The target was a NUDIX domain-containing protein from Oceanospirillum.

Target sequence (residues unprefixed): MSRERIAALPVRKRKNRADEICLVTSRQHGYWMIPMGKKERKLSKADVARLEAYEEAGVLGTLSRRKCFAVNTCSGKKGKKRSVIIYPMKVRNILKRWPEKRERKRCWIPVKKLKKYLADKTLAKAISKQLI

Starting antibody Fv (heavy chain H: and light chain L:, each numbered sequentially): VH: QVQLVQSGAEVKKPGSSVKVSCKASGGSFSDSSISWVRQAPGQGLEYLGWIDIPYGMTKYNEKFKGRVTITADKSTSTAYMELSSLRSEDTAVYYCARDLGSTPLLIELPYWGQGTMVTVSS VL: DVVMTQSPLSLPVTLGQPASISCRSSQSLDLENGTSALYWFQQRPGQSPRRLIYKASNRDSGVPDRFSGSGSGTDFTLKISRVEAEDVGVYYCMQGALQPATFGQGTKLEIK

Backbone model:
Amino acid sequence: MSRERIAALPVRKRKNRADEICLVTSRQHGYWMIPMGKKERKLSKADVARLEAYEEAGVLGTLSRRKCFAVNTCSGKKGKKRSVIIYPMKVRNILKRWPEKRERKRCWIPVKKLKKYLADKTLAKAISKQLI
Amino acid sequence: QVQLVQSGAEVKKPGSSVKVSCKASGGSFSDSSISWVRQAPGQGLEYLGWIDIPYGMTKYNEKFKGRVTITADKSTSTAYMELSSLRSEDTAVYYCARDLGSTPLLIELPYWGQGTMVTVSS
Amino acid sequence: DVVMTQSPLSLPVTLGQPASISCRSSQSLDLENGTSALYWFQQRPGQSPRRLIYKASNRDSGVPDRFSGSGSGTDFTLKISRVEAEDVGVYYCMQGALQPATFGQGTKLEIK
């Protein structure tokens, strides 16, 4: 039985360079992941994605409810099955201090390095395919 | 030109509620957010909360939890703030303020309404 | 909540002289682009607040150039190079990046 997760995929444009994706570390084990959380009864999935990007990564951006995709995968190290609904996000502002900064590291990587960084290799492959 | 026009002054009894309106014009209402700020006589500014117009998401200052409700009506370009269980210390001028653009979690408040005086007295 | 502390709270100034208002936040307000989520407002007697400065140092349209903002991190300053009679009022700083938005206590500027 899979559990549903809602994720933001923050993308920033770079002049004369490949687009970059924001990753954060998990709180418990420090694995690189995209900002994500559980659905919330009083919030749309798009709003959950926006809030998770703010709280976990300090990223403020825009996204569309219609532009999302799903990935069925397992969490990190042989974790539980999950379905991840992913909202690509256009980055508008990046905070230097944000709600979970003391618990999480943040990095920006080009899309081609996703498989190197993301612990969830199925997720990395799906994201790379969607962005290329 | 962006304008925010608020409803008129109100006198209320303790324990009742008040609903203040804020009609916006200029710019795209659906690409904005509305914040509410109050100011008791002779006091400073106090943030109450906001609504993101495109999606209806609200956030409230926890100080007012359970007493403040912020809503919006896209068809009339009007936001509302309702404060319940009124007390004498809720006597204040209530302002709406507007942010344009699509980053609702960054509050900048370039545009302000004229204010609505709410007096709570027996 | 992020605490915003203004100094001084009362600021009597002689016409034509400079004025300086300090604002300190309990957390950094910096953005990655080299600016900060810090805003200055003026409230003249009997009027709504008016934003003067956005993102620490940018004057809003129609704000006289005698007003300037500076600072980063947790320490910010609003300066008036030459105070005029129309500058009387209360000045507030606000942060808007860390929910909920919070204001300083206000600085009442008066002509002495």

All structures were generated by computer, and their binding effects were predicted rather than measured.

## Trial 1: L:Glu32

Valine went in place of L:Glu32 in CDR-L1. The glutamate had made a backbone hydrogen bond with the target's Ile94, rested against Ile94 and Lys96, and formed a salt bridge with Arg106. The variant was predicted to bind worse than the starting design, which remained the current lead. It could not be placed reliably on the target, perhaps because this version of the interface depended on the salt bridge.

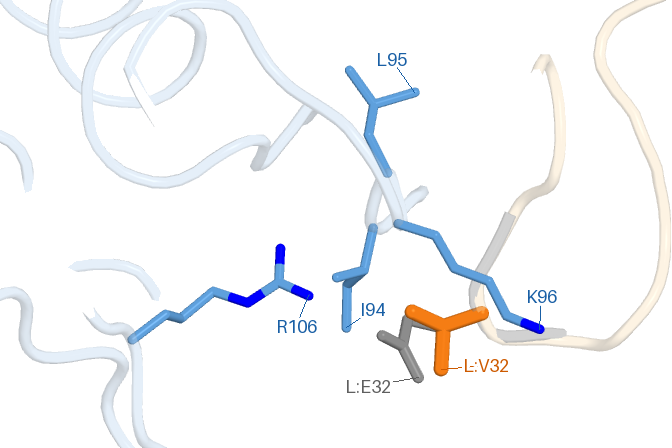
Valine (orange) in place of L:Glu32 (gray), with target residues Ile94, Lys96 and Arg106 in blue. Dashes in these pictures mark polar contacts in a single prediction; the discussion ignores those that don't recur across predictions.

## Trial 2: CDR-H3 and CDR-L1

This trial put glutamine in place of H:Pro104, phenylalanine in place of H:Leu106, and tyrosines in place of L:Asp30 and L:Glu32. The proline had grazed Arg50, the leucine had touched Leu60, and the acidic pair had held Ile94, Lys96 and Arg106. The combination underperformed in silico. No dependable binding mode emerged, and the added rings may have been too bulky.

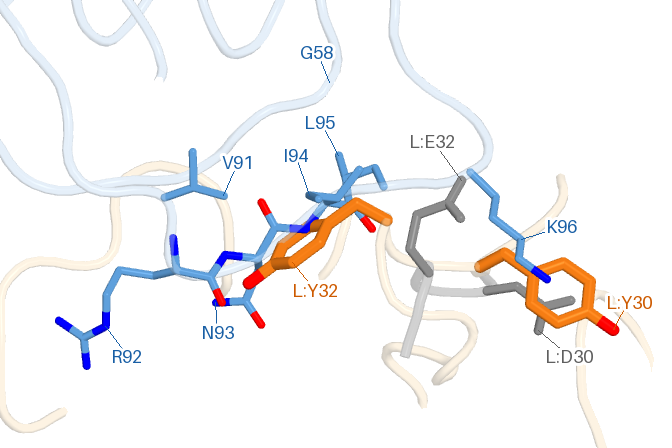
Tyrosines in place of L:Asp30 and L:Glu32, overlaid on the earlier pose near target Asn93, Ile94 and Lys96.

## Trial 3: H:Thr103, H:Pro104 and CDR-L1

The heavy chain took leucine in place of H:Thr103, which had brushed Arg92 and Asn93, and glycine in place of H:Pro104, near Arg50. The light chain took tyrosine in place of L:Asp30 and isoleucine in place of L:Leu31, which had contacted Lys96 and Leu95 respectively. Predicted affinity was lower. The modelled complex was too uncertain to show why.

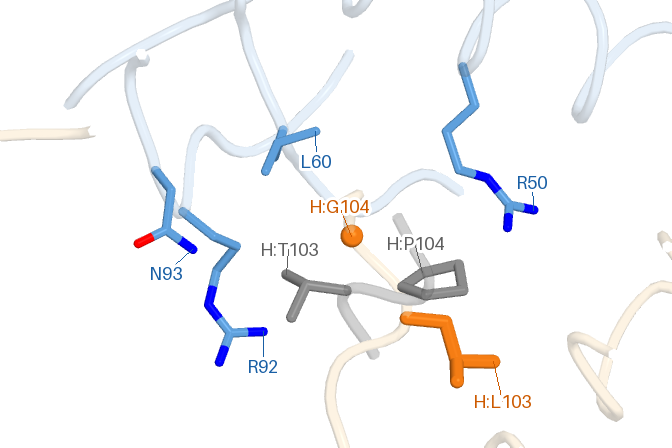
Leucine in place of H:Thr103 and glycine in place of H:Pro104, overlaid on the earlier pose near target Arg50, Arg92 and Asn93.

## Trial 4: H:Thr103

Aspartate went in place of H:Thr103, which had only just reached Arg92 and Asn93. It came out behind in the prediction. An acid beside an arginine could form a salt bridge, but no trustworthy pose supported one or explained the decline.

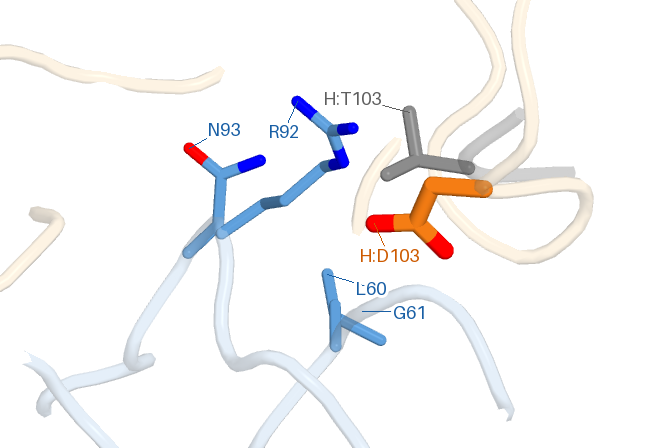
Aspartate in place of H:Thr103, with target Leu60, Arg92 and Asn93.

## Trial 5: H:Tyr55

The change was serine in place of H:Tyr55, a CDR-H2 residue that had lain against Arg50 and Arg65. This variant was predicted to bind worse, so the starting design stayed the current lead. Its placement was uncertain, and possibly nothing made up for the lost ring.

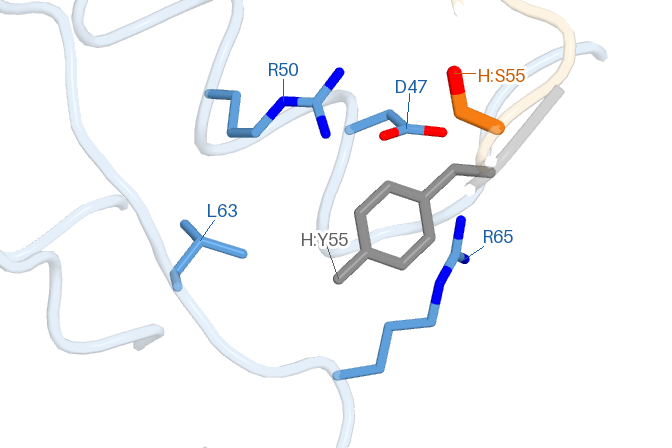
Serine in place of H:Tyr55, with target Asp47, Arg50 and Arg65.

## Trial 6: CDR-H2, CDR-H3 and CDR-L1

This trial combined serine in place of H:Tyr55, aspartate in place of H:Thr103, valine in place of L:Glu32 and methionine in place of L:Ala37. The tyrosine had touched Arg50 and Arg65, the threonine had skimmed Arg92 and Asn93, and the glutamate had engaged Ile94, Lys96 and Arg106. The alanine had no stable target contact. Predicted affinity was far higher, and the variant became the current lead.

H:Asp103 formed a salt bridge with Arg92, hydrogen-bonded to Asn93 and leaned on Leu60, while H:Ser55 met Asp47. L:Val32 kept the backbone bond to Ile94 without the Arg106 salt bridge, and L:Met37 made no lasting contact. Elsewhere, L:Leu98 reached Pro99 and L:Ser28 left Arg97. Three of these changes had underperformed alone, so they probably depended on one another or on an indirect effect of the methionine.

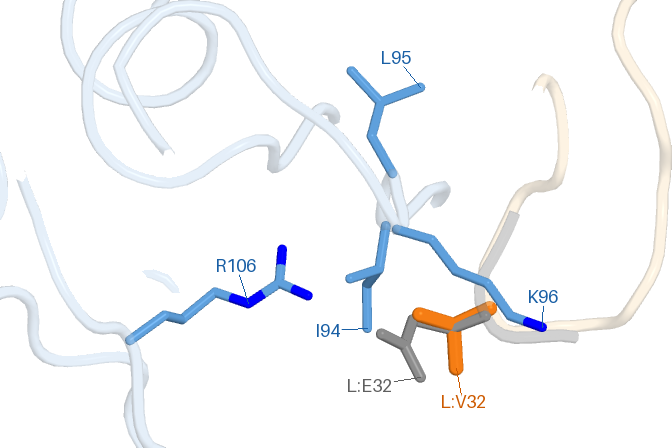
Valine in place of L:Glu32, with target Ile94, Leu95, Lys96 and Arg106.

## Trial 7: L:Leu29

Valine went in place of L:Leu29, which had no persistent contact with the target. The variant outperformed the current lead in silico and replaced it. The valine made no steady contact either, so contacts did not explain the gain. A smaller side chain may have let CDR-L1 settle differently.

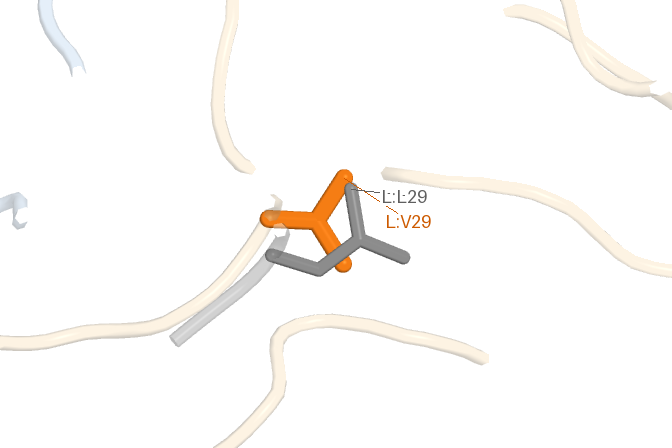
Valine in place of L:Leu29, with no target residue near enough to draw.

## Trial 8: L:Gln27

Leucine was tried in place of L:Gln27, which had grazed Arg97. Predicted affinity was about the same, and the change was not kept. The leucine touched Arg97 just as lightly, while L:Leu98 also came against it. This marginal position seemed to tolerate either a polar or a nonpolar side chain.

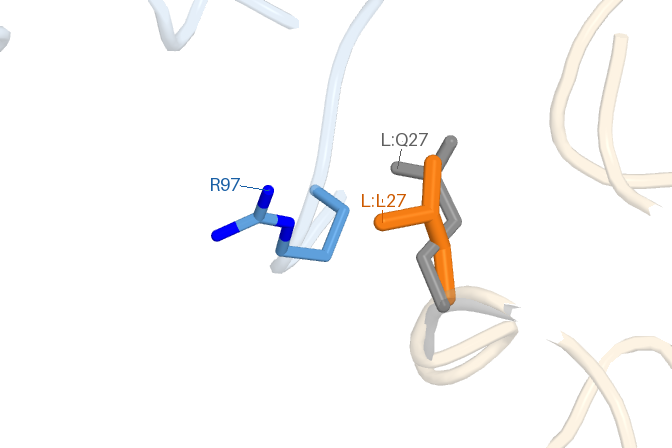
Leucine in place of L:Gln27, beside target Arg97.

## Trial 9: H:Ser55 and three leucines

The changes were aspartate in place of H:Ser55, phenylalanine in place of H:Leu105, glutamine in place of H:Leu106 and tyrosine in place of L:Leu98. The serine had brushed Asp47, the heavy-chain leucines had covered Tyr54 and Leu60, and L:Leu98 had rested on Trp98 and Pro99. The variant came out far behind in the prediction and had no reliable pose. Repulsion from Asp47 and disrupted hydrophobic packing were both plausible causes.

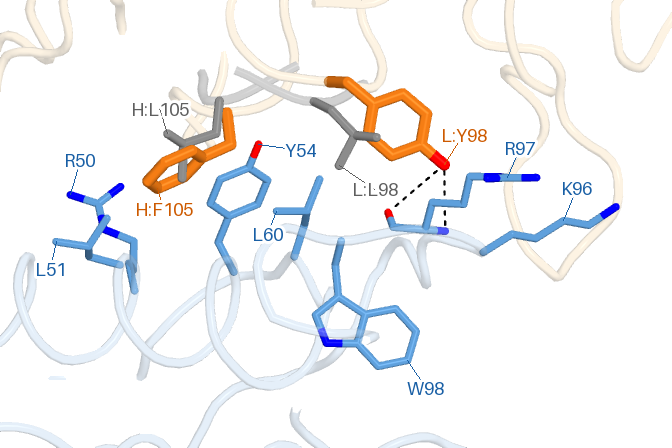
Tyrosine in place of L:Leu98 and phenylalanine in place of H:Leu105, with target Tyr54, Leu60 and Trp98.

## Trial 10: H:Ser102, H:Leu105 and CDR-L1

Glutamine went in place of H:Ser102, which had skimmed Arg92, and tyrosine in place of H:Leu105, which had touched Tyr54 and Leu60. With them came phenylalanine in place of L:Leu31, which had lain along Asn93 to Leu95, and serine in place of L:Val32, a partner of Ile94. The design was predicted to bind worse.

H:Gln102 hydrogen-bonded to Arg92, H:Tyr105 extended to Arg50 and Leu51, and both light-chain positions kept their partners. However, packing was lost between H:Met57 and Asp47, H:Asp103 and Arg92, and L:Gln99 and Tyr54. The larger side chains may have displaced established contacts.

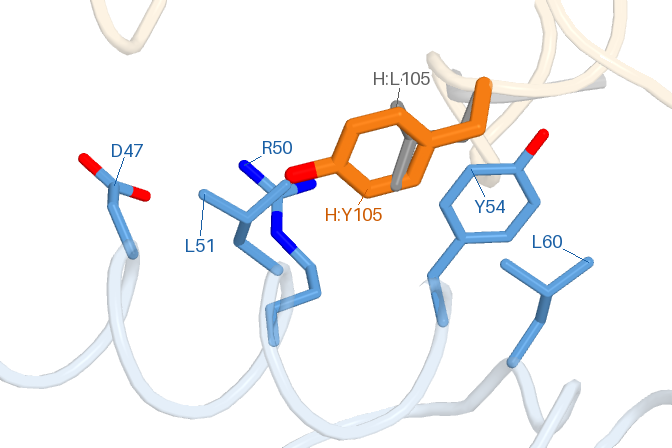
Tyrosine in place of H:Leu105, with target Arg50, Leu51, Tyr54 and Leu60.

## Trial 11: H:Asp103 and L:Leu31

This trial paired valine in place of H:Asp103 with phenylalanine in place of L:Leu31. The aspartate had bonded to Arg92 and Asn93, and the leucine had lined Asn93 to Leu95. Predicted affinity was far lower. The binding mode was unresolved, but valine could not have supplied the aspartate's salt bridge, and the ring may have added crowding.

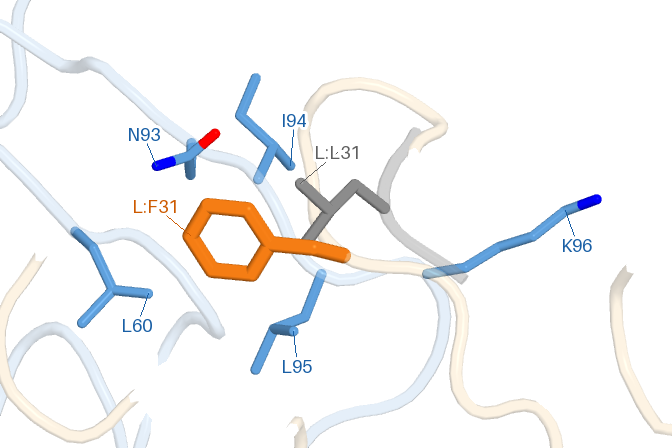
Phenylalanine in place of L:Leu31, overlaid on the earlier pose near target Asn93, Ile94 and Leu95.

## Trial 12: CDR-H3, CDR-L1 and CDR-L3

Isoleucine went in place of H:Ser102, arginine in place of H:Leu106, glycine in place of L:Ser28 and tyrosine in place of L:Leu98. In that order, the old residues had met Arg92 (lightly), Leu60, Arg97, and Trp98 with Pro99. The variant underperformed by a wide margin in silico and could not be positioned with confidence. One possible cause was a positive charge brought against nonpolar Leu60.

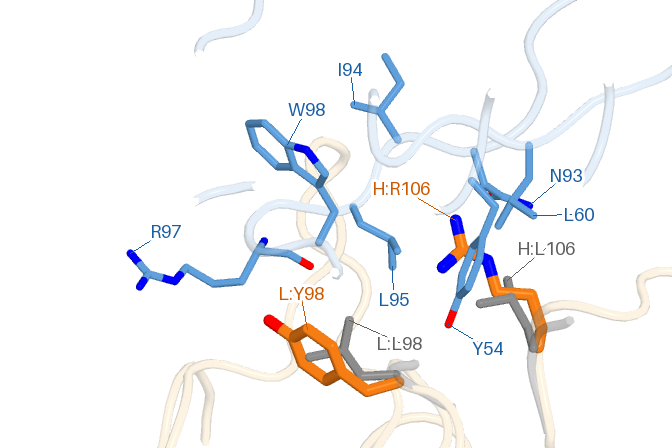
Arginine in place of H:Leu106 and tyrosine in place of L:Leu98, overlaid on the earlier pose near target Tyr54, Leu60 and Trp98.

## Trial 13: H:Ser55 and L:Asp30

Tryptophan in place of H:Ser55 was combined with glutamate in place of L:Asp30. The serine had just reached Asp47, and the aspartate had shared a backbone hydrogen bond with Lys96. The pair came out behind in the prediction. H:Trp55 spread over Ala46, Arg50, Leu63 and Arg65, while L:Glu30 kept the backbone bond and added a salt bridge to Lys96. These richer contacts did not account for the decline.

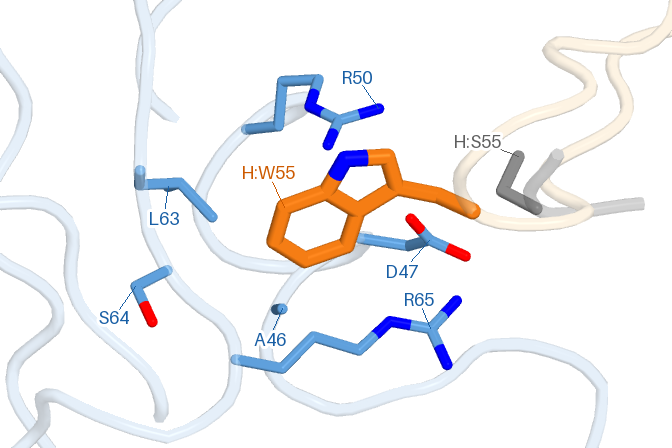
Tryptophan in place of H:Ser55, with target Ala46, Arg50, Leu63 and Arg65.

## Trial 14: H:Asp103 and L:Leu98

Isoleucines went in place of H:Asp103, the partner of Arg92 and Asn93, and L:Leu98, which had sat against Trp98 and Pro99. The variant was predicted to bind far worse. H:Ile103 touched Leu60 and Arg92 but lost the salt bridge and hydrogen bond, and L:Ile98 retained only Trp98. New packing elsewhere apparently did not compensate. As in trial 11, losing the aspartate was a likely cause, though it was not isolated.

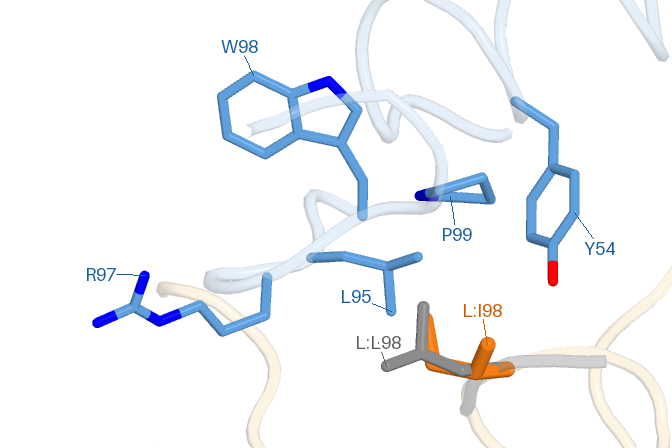
Isoleucine in place of L:Leu98, with target Arg97, Trp98 and Pro99.

## Trial 15: H:Asp52 and H:Ser102

Tyrosine went in place of H:Asp52, and glutamine in place of H:Ser102, which had grazed Arg92. The aspartate had originally paired with Arg50, close to the like-charged Asp47, but had no stable contact in the current lead. The variant came out ahead in the prediction, and both changes were kept.

H:Tyr52 lightly touched Asp47 and Arg50, and H:Gln102 lay against Arg92. Hydrogen bonds appeared from H:Ser55 to Asp47 and from L:Gln27 to Arg97, and H:Leu105 reached Arg50. Less negative charge near Asp47, fuller contact with Arg92, or both may have helped.

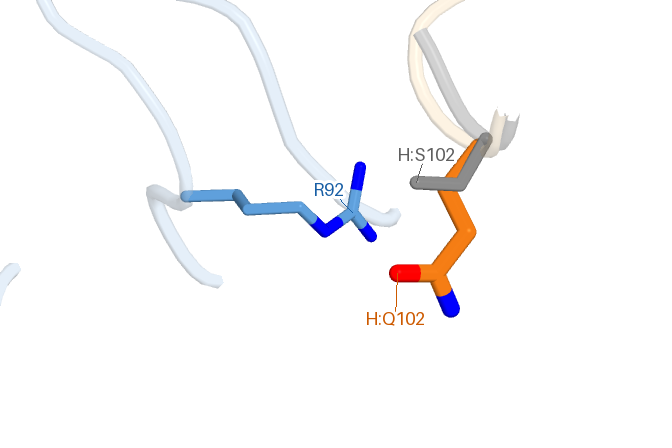
Glutamine in place of H:Ser102, beside target Arg92.

## Final design

The trial 15 variant was the best overall and was predicted to bind far better than the start, with a confidently modelled interface. It carried H:Tyr52, H:Ser55, H:Gln102, H:Asp103, L:Val29, L:Val32 and L:Met37.

Final sequence: VH: QVQLVQSGAEVKKPGSSVKVSCKASGGSFSDSSISWVRQAPGQGLEYLGWIYIPSGMTKYNEKFKGRVTITADKSTSTAYMELSSLRSEDTAVYYCARDLGQDPLLIELPYWGQGTMVTVSS VL: DVVMTQSPLSLPVTLGQPASISCRSSQSVDLVNGTSMLYWFQQRPGQSPRRLIYKASNRDSGVPDRFSGSGSGTDFTLKISRVEAEDVGVYYCMQGALQPATFGQGTKLEIK

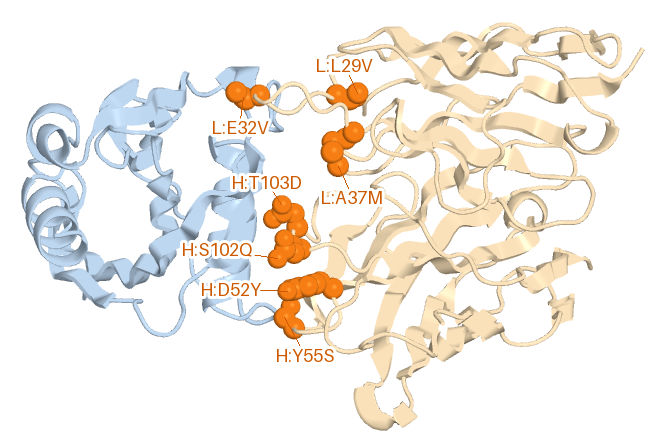
The final complex, with the target pale blue, the binder pale orange, and side chains that differ from the start as orange spheres.

## What the predictions favored

In CDR-H3, the predictions favored the acidic H:Asp103 facing Arg92 and Asn93, with the aliphatic H:Leu105 and H:Leu106 covering Leu51, Tyr54 and Leu60. In CDR-H2, the small polar H:Ser55 bonded to Asp47, H:Met57 rested on Leu43, and the basic H:Lys59 paired with Glu55.

The preferred light chain made backbone hydrogen bonds from L:Asp30 to Lys96, from L:Val32 to Ile94, and from L:Ala97 and L:Gln99 to Tyr54. Medium-sized nonpolar side chains completed the fit, with L:Leu31 along Asn93 to Leu95 and L:Leu98 on Trp98 and Pro99.

The predictions disfavored combinations that replaced H:Asp103 with a nonpolar residue, or the interface leucines with aromatic, polar or charged ones, and extra contacts alone did not ensure higher predicted affinity. H:Ser55, H:Asp103 and L:Val32 were favored as a set with L:Met37, although each of the three had underperformed alone in silico.